Antibody Fv substitutions against a DUF2188 domain-containing protein

The target is a DUF2188 domain-containing protein, possibly a single domain of it, with the sequence: MSIFATITDLSSGEVIERLGPFESATEGRTACAKAAGAVLMWQRAGYSWEAKEGGRVYQVPRDTVLEPEQE

The site spans a helix, the loop that follows it and neighboring strands. The binder is an antibody Fv that starts as: VH: QVQLQQSGAEVKKPGESLKISCKGSGYNFTRYFIGWVRQMPGKGLEWMGIIYPRSGKTRYSPSFQGQVTISADKSISTAYMQWSSLKASDTAMYYCARQSEYGLPSPGDDDDDGGIIWGQGTMVTVSS VL: DIQMTQSPSTLSASVGDRVTITCRASQSIDIDLAWYQQKPGKAPKLLIYQSSLLQSGVPSRFSGSESGTEFTLTISSLQPDDFATYYCQQLYDFPFTFGQGTKLEIK

Predicted starting complex, target first:
């Protein structure tokens, strides 16, 4: 499975960069932190991890079982 | 030489306040979390909470939420844990640890790959 | 909260033995697991991060692996310096919980 991270400008909402492909959310989050030059305090946001830092929004799809049967 | 230097051992009575410190050196203090871990005598490690010194944002384990306050003064590269009213059950070793989130390499630093460095611990003894 | 169930609680072994210590996560944690060694009166020491990556300066007899939600620390040939308590910690989501520990004792 290929995962891509998205870096978005917080104020404009424009996508600044996409990182990937990654094989896991851990790789994606690691690449985002490297791009930020600092640790990111991630939180769950639906099917994604999300962190806000330095006027940017970092998003990485979560490693979850897609579409579990009703619940 | 990345180091976390913790303040000295404390002997306190129940009801007293306490603030212990964790000073980071040899790295950019604002680029990493500082986590706090409790170890009661003869027991395992318990994660208490974490602070991001750059923003001052914190997260606490539910078991410790409202029991302690974690803070930092990034101008002196120091994190703190503070109790307003100690209990005998607070007797424990308290560690701080620099944490790389999710395996983050040390940016611009040639030292550790895992990014996790432990302080030497602060023994806190609370007895009447 | 993600629970980390570590086994065994105590393990007796001899110098030269191959030993394994296991942590099971209560849900998926990807590969976000660290292993620590702690000797009495000392701070924990990082051995393995991201489930299988060896920390700089740690002997190559230590290795880590994972399968689903089960994580294993292996010491291929025990040395006298390896008798200690071992902990896993998940670093996937807050709170970053530890396993309860495994005390590795000389037989």
């Amino acid at each position: 499975m290929s995962i891509f991270a998205t870096i978005t400008d917080l104020s404009s909402g424009e996508v600044i960069e996409r990182l990937g492909p990654f094989e896991s959310a851990t790789e994606g989050r690691t690449a985002c932190a490297k791009a930020a030059g600092a640790v990111l305090m991630w939180q769950r946001a639906g099917y994604s991890w999300e962190a806000k830092e330095g006027g940017r929004v970092y998003q990485v799809p979560r490693d979850t079982v897609l579409e579990p049967e009703q619940e | 030489q990345v180091q976390l230097q913790q303040s000295g051992a404390e002997v306190k009575k129940p009801g007293e306040s306490l603030k212990i410190s964790c000073k980071g050196s040899g790295y950019n203090f604002t680029r990493y979390f500082i986590g706090w871990v409790r170890q009661m005598p003869g027991k395992g490690l318990e994660w208490m909470g974490i602070i991001y010194p750059r923003s001052g944002k914190t997260r606490y384990s539910p078991s410790f939420q409202g029991q302690v306050t974690i803070s930092a003064d990034k101008s002196i590269s120091t994190a703190y844990m503070q109790w307003s009213s100690l209990k005998a059950s607070d007797t424990a070793m308290y560690y701080c640890a620099r944490q790389s989130e999710y395996g983050l390499p040390s940016p611009g630093d040639d030292d550790d790959d895992g990014g996790i460095i432990w302080g030497q611990g602060t023994m806190v003894t609370v007895s009447s | 909260d993600i629970q980390m169930t570590q086994s065994p609680s105590t393990l007796s072994a001899s110098v030269g033995d191959r030993v394994t210590i296991t942590c099971r996560a209560s849900q998926s944690i990807d590969i976000d697991l660290a292993w620590y060694q702690q000797k009495p009166g000392k701070a924990p020491k990082l051995l393995i991060y991201q489930s299988s990556l060896l920390q700089s300066g740690v002997p190559s007899r230590f290795s880590g692996s994972e399968s689903g939600t089960e994580f294993t620390l292996t010491i291929s040939s025990l040395q006298p310096d390896d008798f200690a308590t071992y902990y896993c910690q998940q670093l996937y989501d807050f709170p970053f919980t530890f396993g309860q520990g495994t005390k590795l004792e000389i037989k």

Binder residues are marked HC (heavy chain) or LC (light chain), and unmarked residues belong to the target. Numbering is sequential along each chain and follows no antibody scheme. The target's helix presents T26, R29 and T30, its loop the hydrophobic run V39, L40, M41 and W42, and its strands R44, W49 and E53. All structures are modeled, and the effects on binding are estimates that no experiment has tested.

1. As a result of HC Y52->K, predicted affinity is gained over the starting design. In CDR-H2, the tyrosine rests against V39 and hydrogen-bonds to its backbone. Lysine keeps the bond and trades the packing for a salt bridge to E53. The charge pair probably outweighs both that packing and a lost contact between LC I31 and T26. This variant becomes the running best.

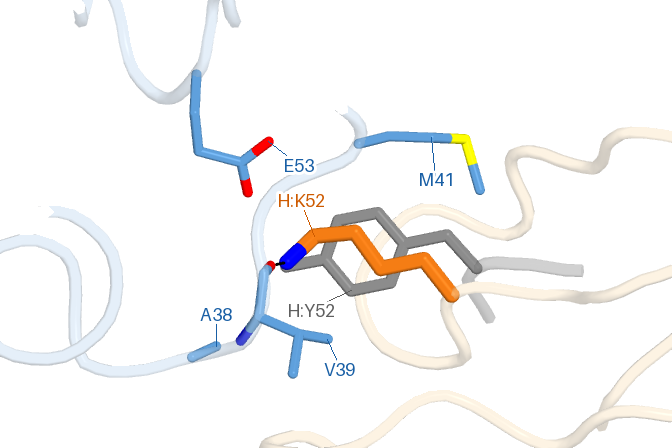
HC Y52->K, with the old side chain in gray, the new one in orange, and target residues A38, V39, M41 and E53 in blue. In every panel, a dashed line is a polar contact in that particular model; the text follows the consensus of the predictions, so the two can differ.

2. Swapping in LC Q27->H/Y92->R/D93->S is predicted to leave the Fv a far weaker binder. In the running best, LC Q27 hydrogen-bonds to R44, LC D93 forms a salt bridge with it, and LC Y92 and LC D93 lie against W49. The variant cannot be placed reliably. Removing an acid and adding a base near R44 may be unfavorable, though no substitution is isolated. None is kept.

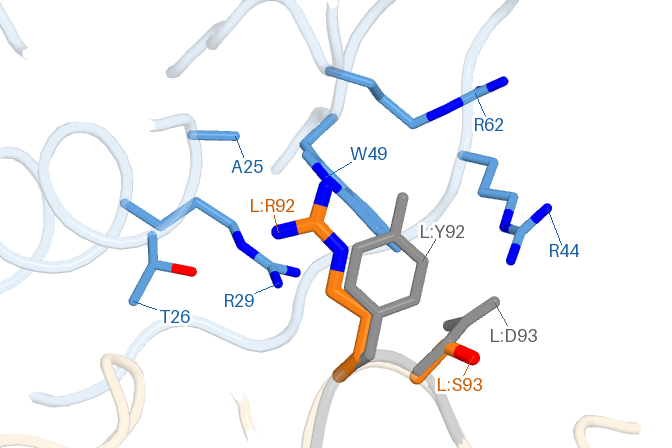
LC Y92->R/D93->S, laid onto the earlier pose, near R29, R44 and W49.

3. For HC Y32->R/I50->Q with LC Y92->V, the prediction is a large impairment. HC Y32 and HC I50 only graze V39 and M41, respectively, whereas LC Y92 in CDR-L3 contacts W49 and bonds to R29 through its own backbone. Valine may be too small to reach W49, but with no dependable pose the cause stays open. The running best stands.

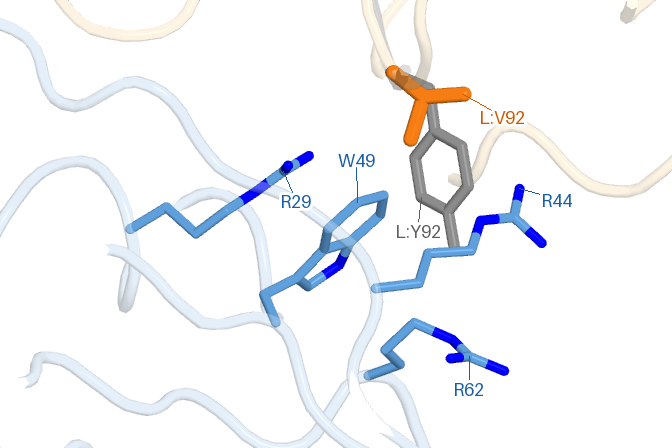
LC Y92->V, laid onto the earlier pose, near R29, R44 and W49.

4. With HC T58->L and LC D30->E/D93->S, much predicted affinity is lost. Beforehand, HC T58 brushes M41, LC D30 hydrogen-bonds to T26, and LC D93 engages R44 and W49. Serine cannot preserve the salt bridge to R44, but the variant's placement is uncertain and any of the changes could contribute. All are dropped.

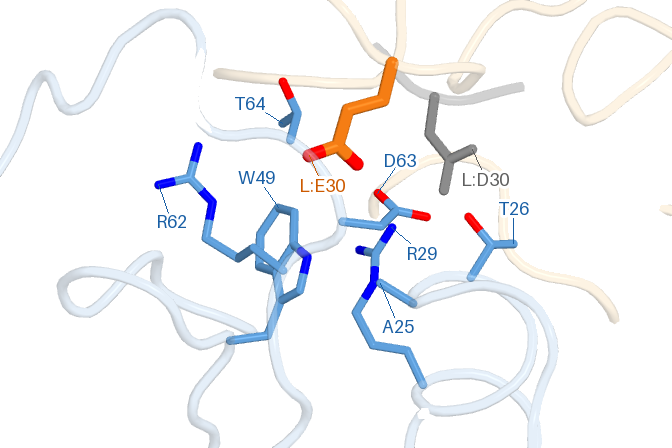
LC D30->E near A25, T26, R29 and D63.

5. Introducing LC D30->Y alone is expected to make the Fv a much weaker binder. This CDR-L1 aspartate hydrogen-bonds to T26 near the start of the helix, where small acidic side chains are generally favorable. A bulky, neutral ring plausibly suits that spot poorly, although no trustworthy pose emerges to show it. The aspartate stays.

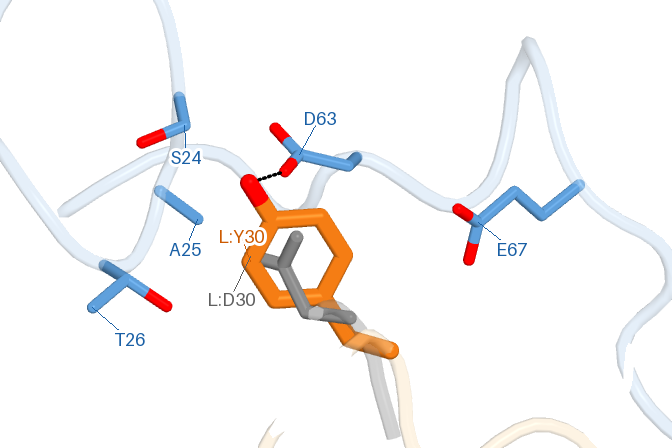
LC D30->Y near S24, A25, T26 and D63.

6. HC F33->L/Y102->L is a computed improvement. In CDR-H1, HC L33 keeps the ring's contact with V39 but not M41. In CDR-H3, HC L102 still lies against R29, without the tyrosine's hydrogen bond to it or contact with W42. Nearby, HC S100 meets V39, while HC E101 leaves V39 and the L40 backbone for a salt bridge to R29 and a bond to the W42 backbone. HC R31 loses its backbone bond to V39. The benefit may lie in this rearrangement, and both substitutions are carried forward.

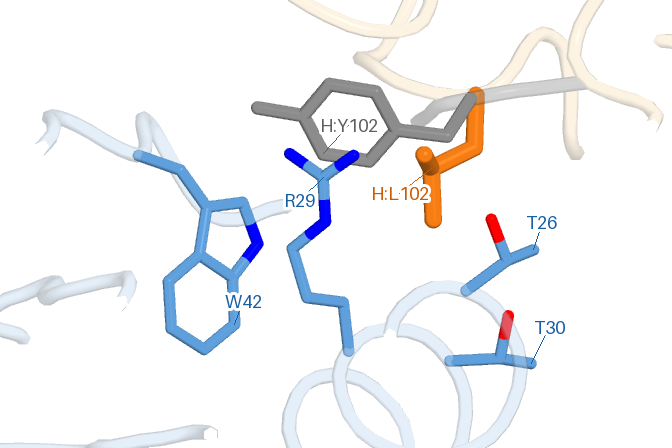
HC Y102->L near T26, R29, T30 and W42.

7. As a result of LC D30->N/D32->E, predicted affinity falls sharply. In the running best, both aspartates touch and hydrogen-bond to T26, with LC D30 also bonding to S24 and LC D32 pairing with R29. Neutralizing one and lengthening the other may disrupt this network, though the new contacts cannot be assigned. Neither change is kept.

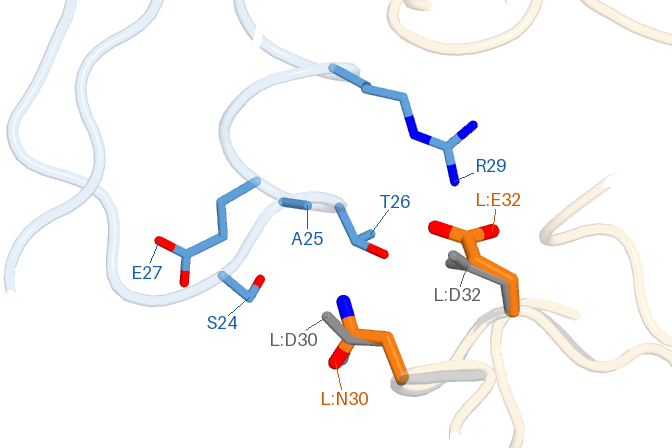
LC D30->N/D32->E, laid onto the earlier pose, near S24, T26 and R29.

8. Swapping in HC R59->T and LC D32->Y leaves a far weaker binder in the model. HC R59 lies along M41 and bonds to the W42 backbone, a reach threonine probably lacks. Tyrosine cannot reproduce the salt bridge from LC D32 to R29. Either loss could matter, and the variant, which has no reliable pose, is set aside.

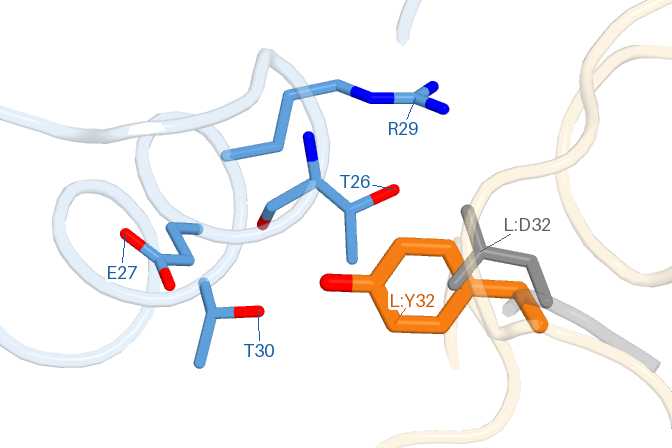
LC D32->Y, laid onto the earlier pose, near T26, R29 and T30.

9. For HC L33->Y/E101->Y, a severe impairment is predicted. HC L33 sits against V39, while HC E101 pairs with R29, contacts M41 and W42, and bonds to the W42 backbone. The tyrosines remove a charge and may crowd the loop, but the modeled complex is too uncertain to confirm this. The running best is unchanged.

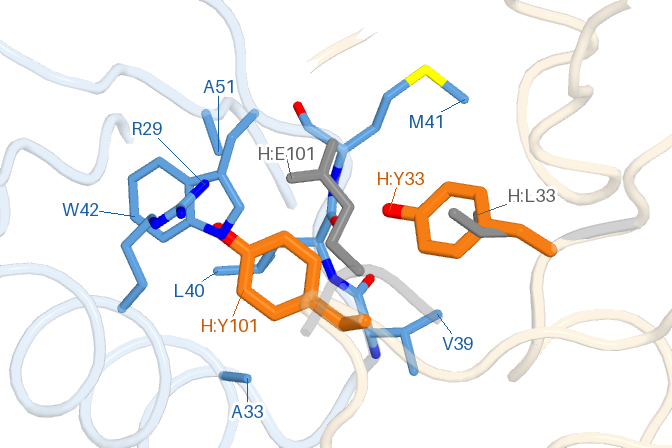
HC L33->Y/E101->Y, laid onto the earlier pose, near R29, V39, M41 and W42.

10. With LC D30->N alone, predicted affinity drops steeply. No credible pose remains, so this part of round 7 is damaging by itself. Asparagine is about the size of aspartate and would remove a like charge near D63, which suggests that the carboxylate's bonds to S24 and T26 matter more than that repulsion. The aspartate is retained.

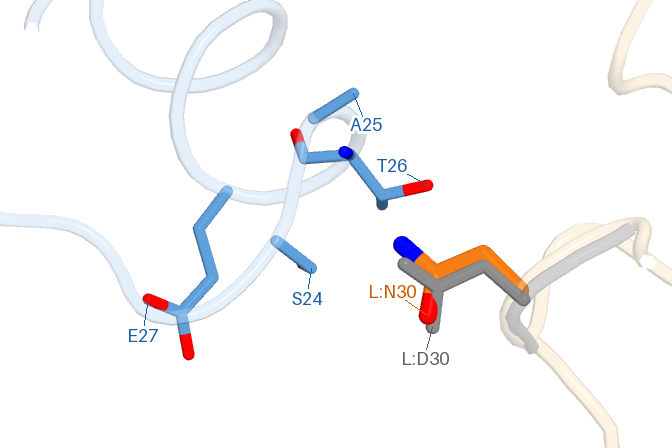
LC D30->N, laid onto the earlier pose, near S24, A25 and T26.

11. Introducing LC D32->E alone is expected to leave a weaker binder. Glutamate still touches T26 but here loses the hydrogen bond to it and the salt bridge to R29. Bonds from HC K52, HC R59 and HC E101 to the target backbone also disappear. Since charge is conserved, the extra length probably disturbs how the Fv sits. The substitution is dropped.

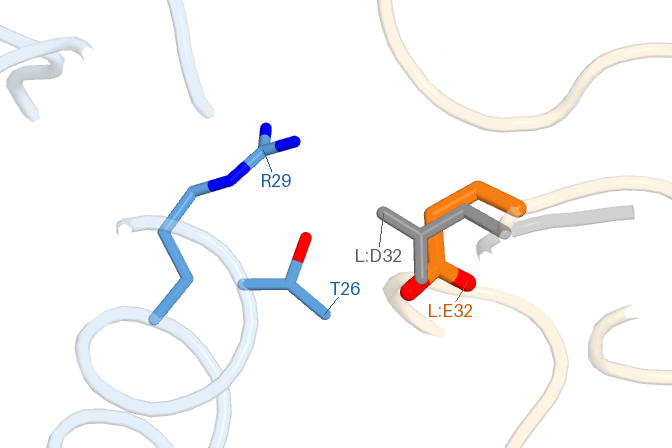
LC D32->E near T26 and R29.

12. HC R31->S/L102->F/S106->A is a predicted improvement. Phenylalanine covers T26 as well as R29, while the other two positions make little contact before or after. HC E101 returns to V39 and the L40 backbone and gives up its salt bridge to R29. HC R54 loses its pairing with E53, and HC S100 leaves V39. The ring's broader packing is a plausible contributor but is not isolated. All three substitutions enter the running best.

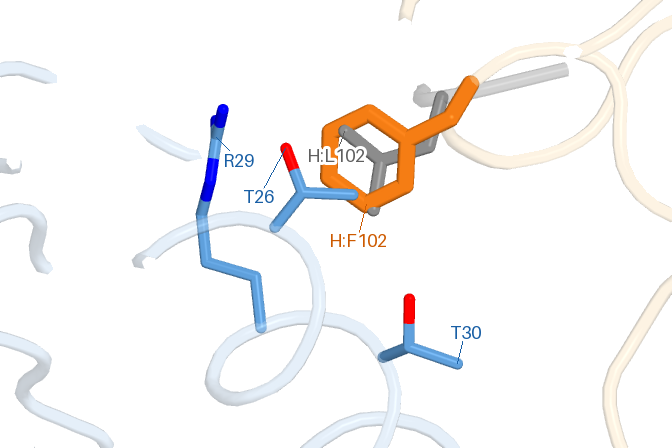
HC L102->F near T26, R29 and T30.

13. As a result of HC F102->L with LC D32->E/F94->N, modeled affinity is lost. Leucine still reaches T26 and R29, and LC position 94 stays marginal to the interface. LC E32 again lacks the hydrogen bond to T26, and HC K52 and HC E101 lose bonds to the loop backbone, despite gains such as HC R54 pairing with E53. The resemblance to round 11 suggests that the glutamate contributes. Nothing is carried forward.

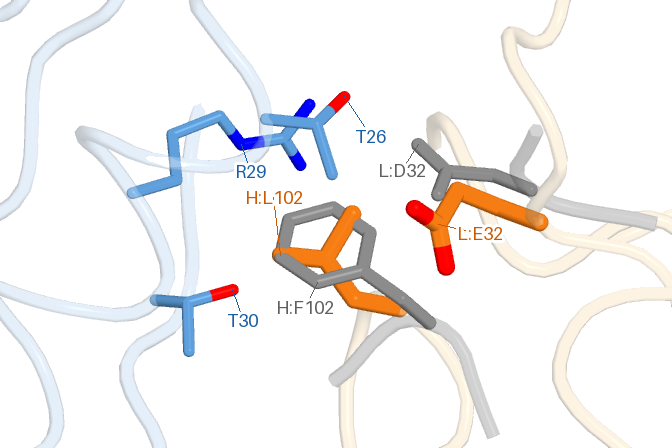
HC F102->L and LC D32->E near T26, R29 and T30.

14. Swapping in HC E101->L is predicted to weaken binding. The glutamate lies against V39 and L40 and hydrogen-bonds to W42 and the L40 backbone, whereas leucine only rests against R29. Salt bridges regained by HC R54 and LC D32 apparently do not compensate. Hydrophobic as it is, the loop seems to need a polar partner here, and the glutamate stays.

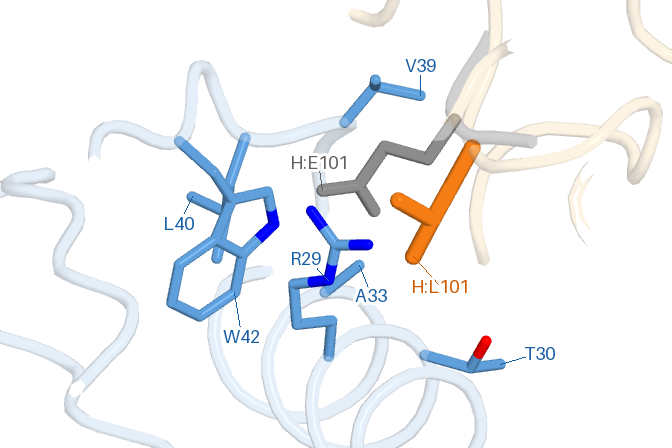
HC E101->L near R29, V39, L40 and W42.

15. For HC L104->Y, the computed result is a large impairment. This CDR-H3 leucine only skims T30, and tyrosine makes fuller contact with it. Meanwhile, HC E101 shifts from V39 and L40 toward W42. A similar shift accompanies the gain in round 6, so the contacts do not readily explain the loss. The leucine is kept.

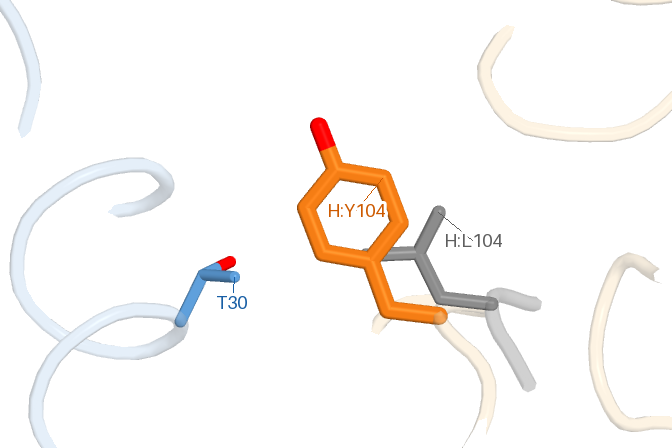
HC L104->Y beside T30.

16. With HC L104->Y and LC L53->T, much predicted affinity is again lost. The tyrosine now meets T26 and T30, while LC position 53 in CDR-L2 has no lasting target contact in either form. HC R59 loses its bond to the W42 backbone, although other contacts form. Round 15 makes the tyrosine the likelier cause, and both changes are discarded.

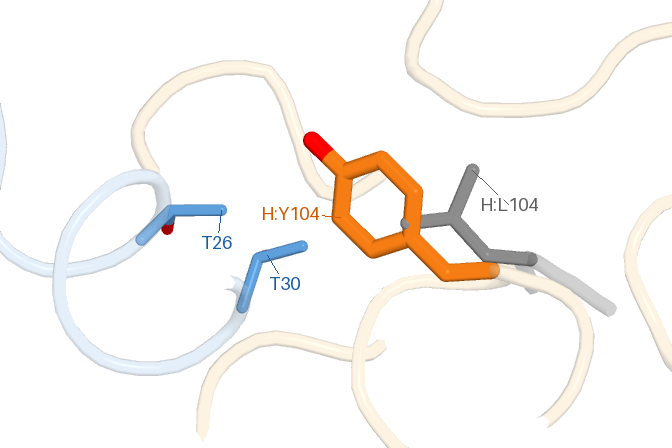
HC L104->Y beside T26 and T30.

17. Introducing HC L104->Y/A106->P with LC D32->E is expected to leave a far weaker binder. Neither new HC residue holds a target contact. LC E32 this time keeps the bond to T26 and pairs with R29, but HC F102 leaves T26, HC P107 leaves A38, and HC R59 loses its bond to W42. An altered CDR-H3 shape could be responsible. The running best stands.

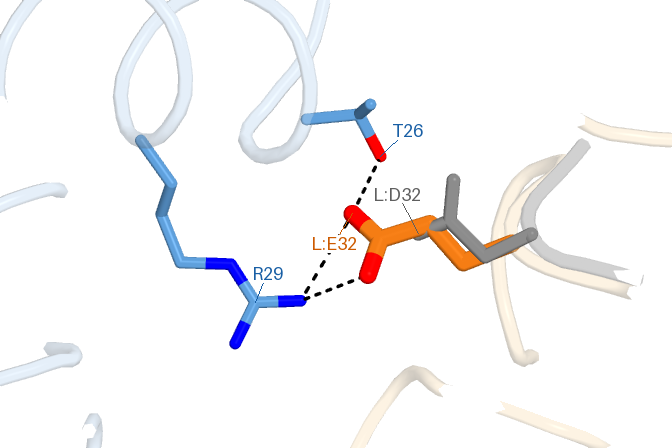
LC D32->E beside T26 and R29.

The best design overall comes from round 12. It carries HC R31->S/F33->L/Y52->K/Y102->F/S106->A and an unchanged LC, and it is predicted to bind far better than the start, with a confidently modeled interface. Its sequence is: VH: QVQLQQSGAEVKKPGESLKISCKGSGYNFTSYLIGWVRQMPGKGLEWMGIIKPRSGKTRYSPSFQGQVTISADKSISTAYMQWSSLKASDTAMYYCARQSEFGLPAPGDDDDDGGIIWGQGTMVTVSS VL: DIQMTQSPSTLSASVGDRVTITCRASQSIDIDLAWYQQKPGKAPKLLIYQSSLLQSGVPSRFSGSESGTEFTLTISSLQPDDFATYYCQQLYDFPFTFGQGTKLEIK

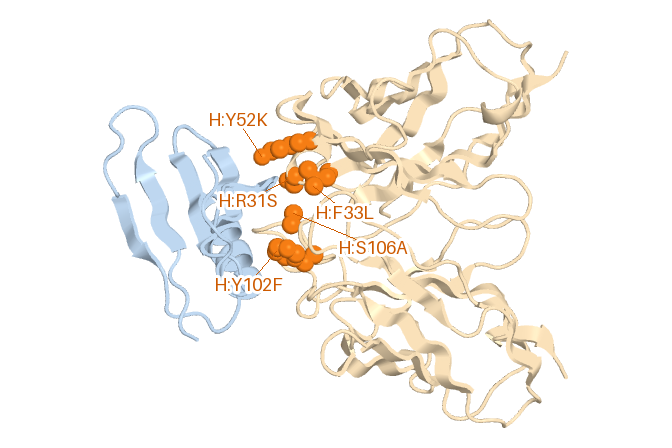
The final complex, with the target in pale blue, the binder in pale orange and the side chains that differ from the start as orange spheres.

At the start of the target's helix, the predictions favor short acidic side chains: LC D30 bonding to S24 and T26, and LC D32 bonding to T26. Even the conservative substitutions LC D30->N and LC D32->E lower predicted affinity, the first sharply. Beside them, a hydrophobic residue at HC position 102 covers T26 and R29, with phenylalanine present in the best combination.

Along the loop, the predictions favor packing combined with hydrogen bonds to the target backbone. HC K52 bonds to V39 while its positive charge pairs with E53, and the carboxylate of HC E101 bonds to L40 and also to the W42 side chain. Single substitutions support both choices. HC L33 against V39 and M41, HC R59 against M41 and W42, and LC Y92 and LC D93 against W49 are supported only by combined changes. HC K57 and HC P107 add packing but are never varied.

The models argue against tyrosine at HC position 104, against replacing HC E101 with a hydrophobic residue, and against neutralizing or enlarging either CDR-L1 aspartate.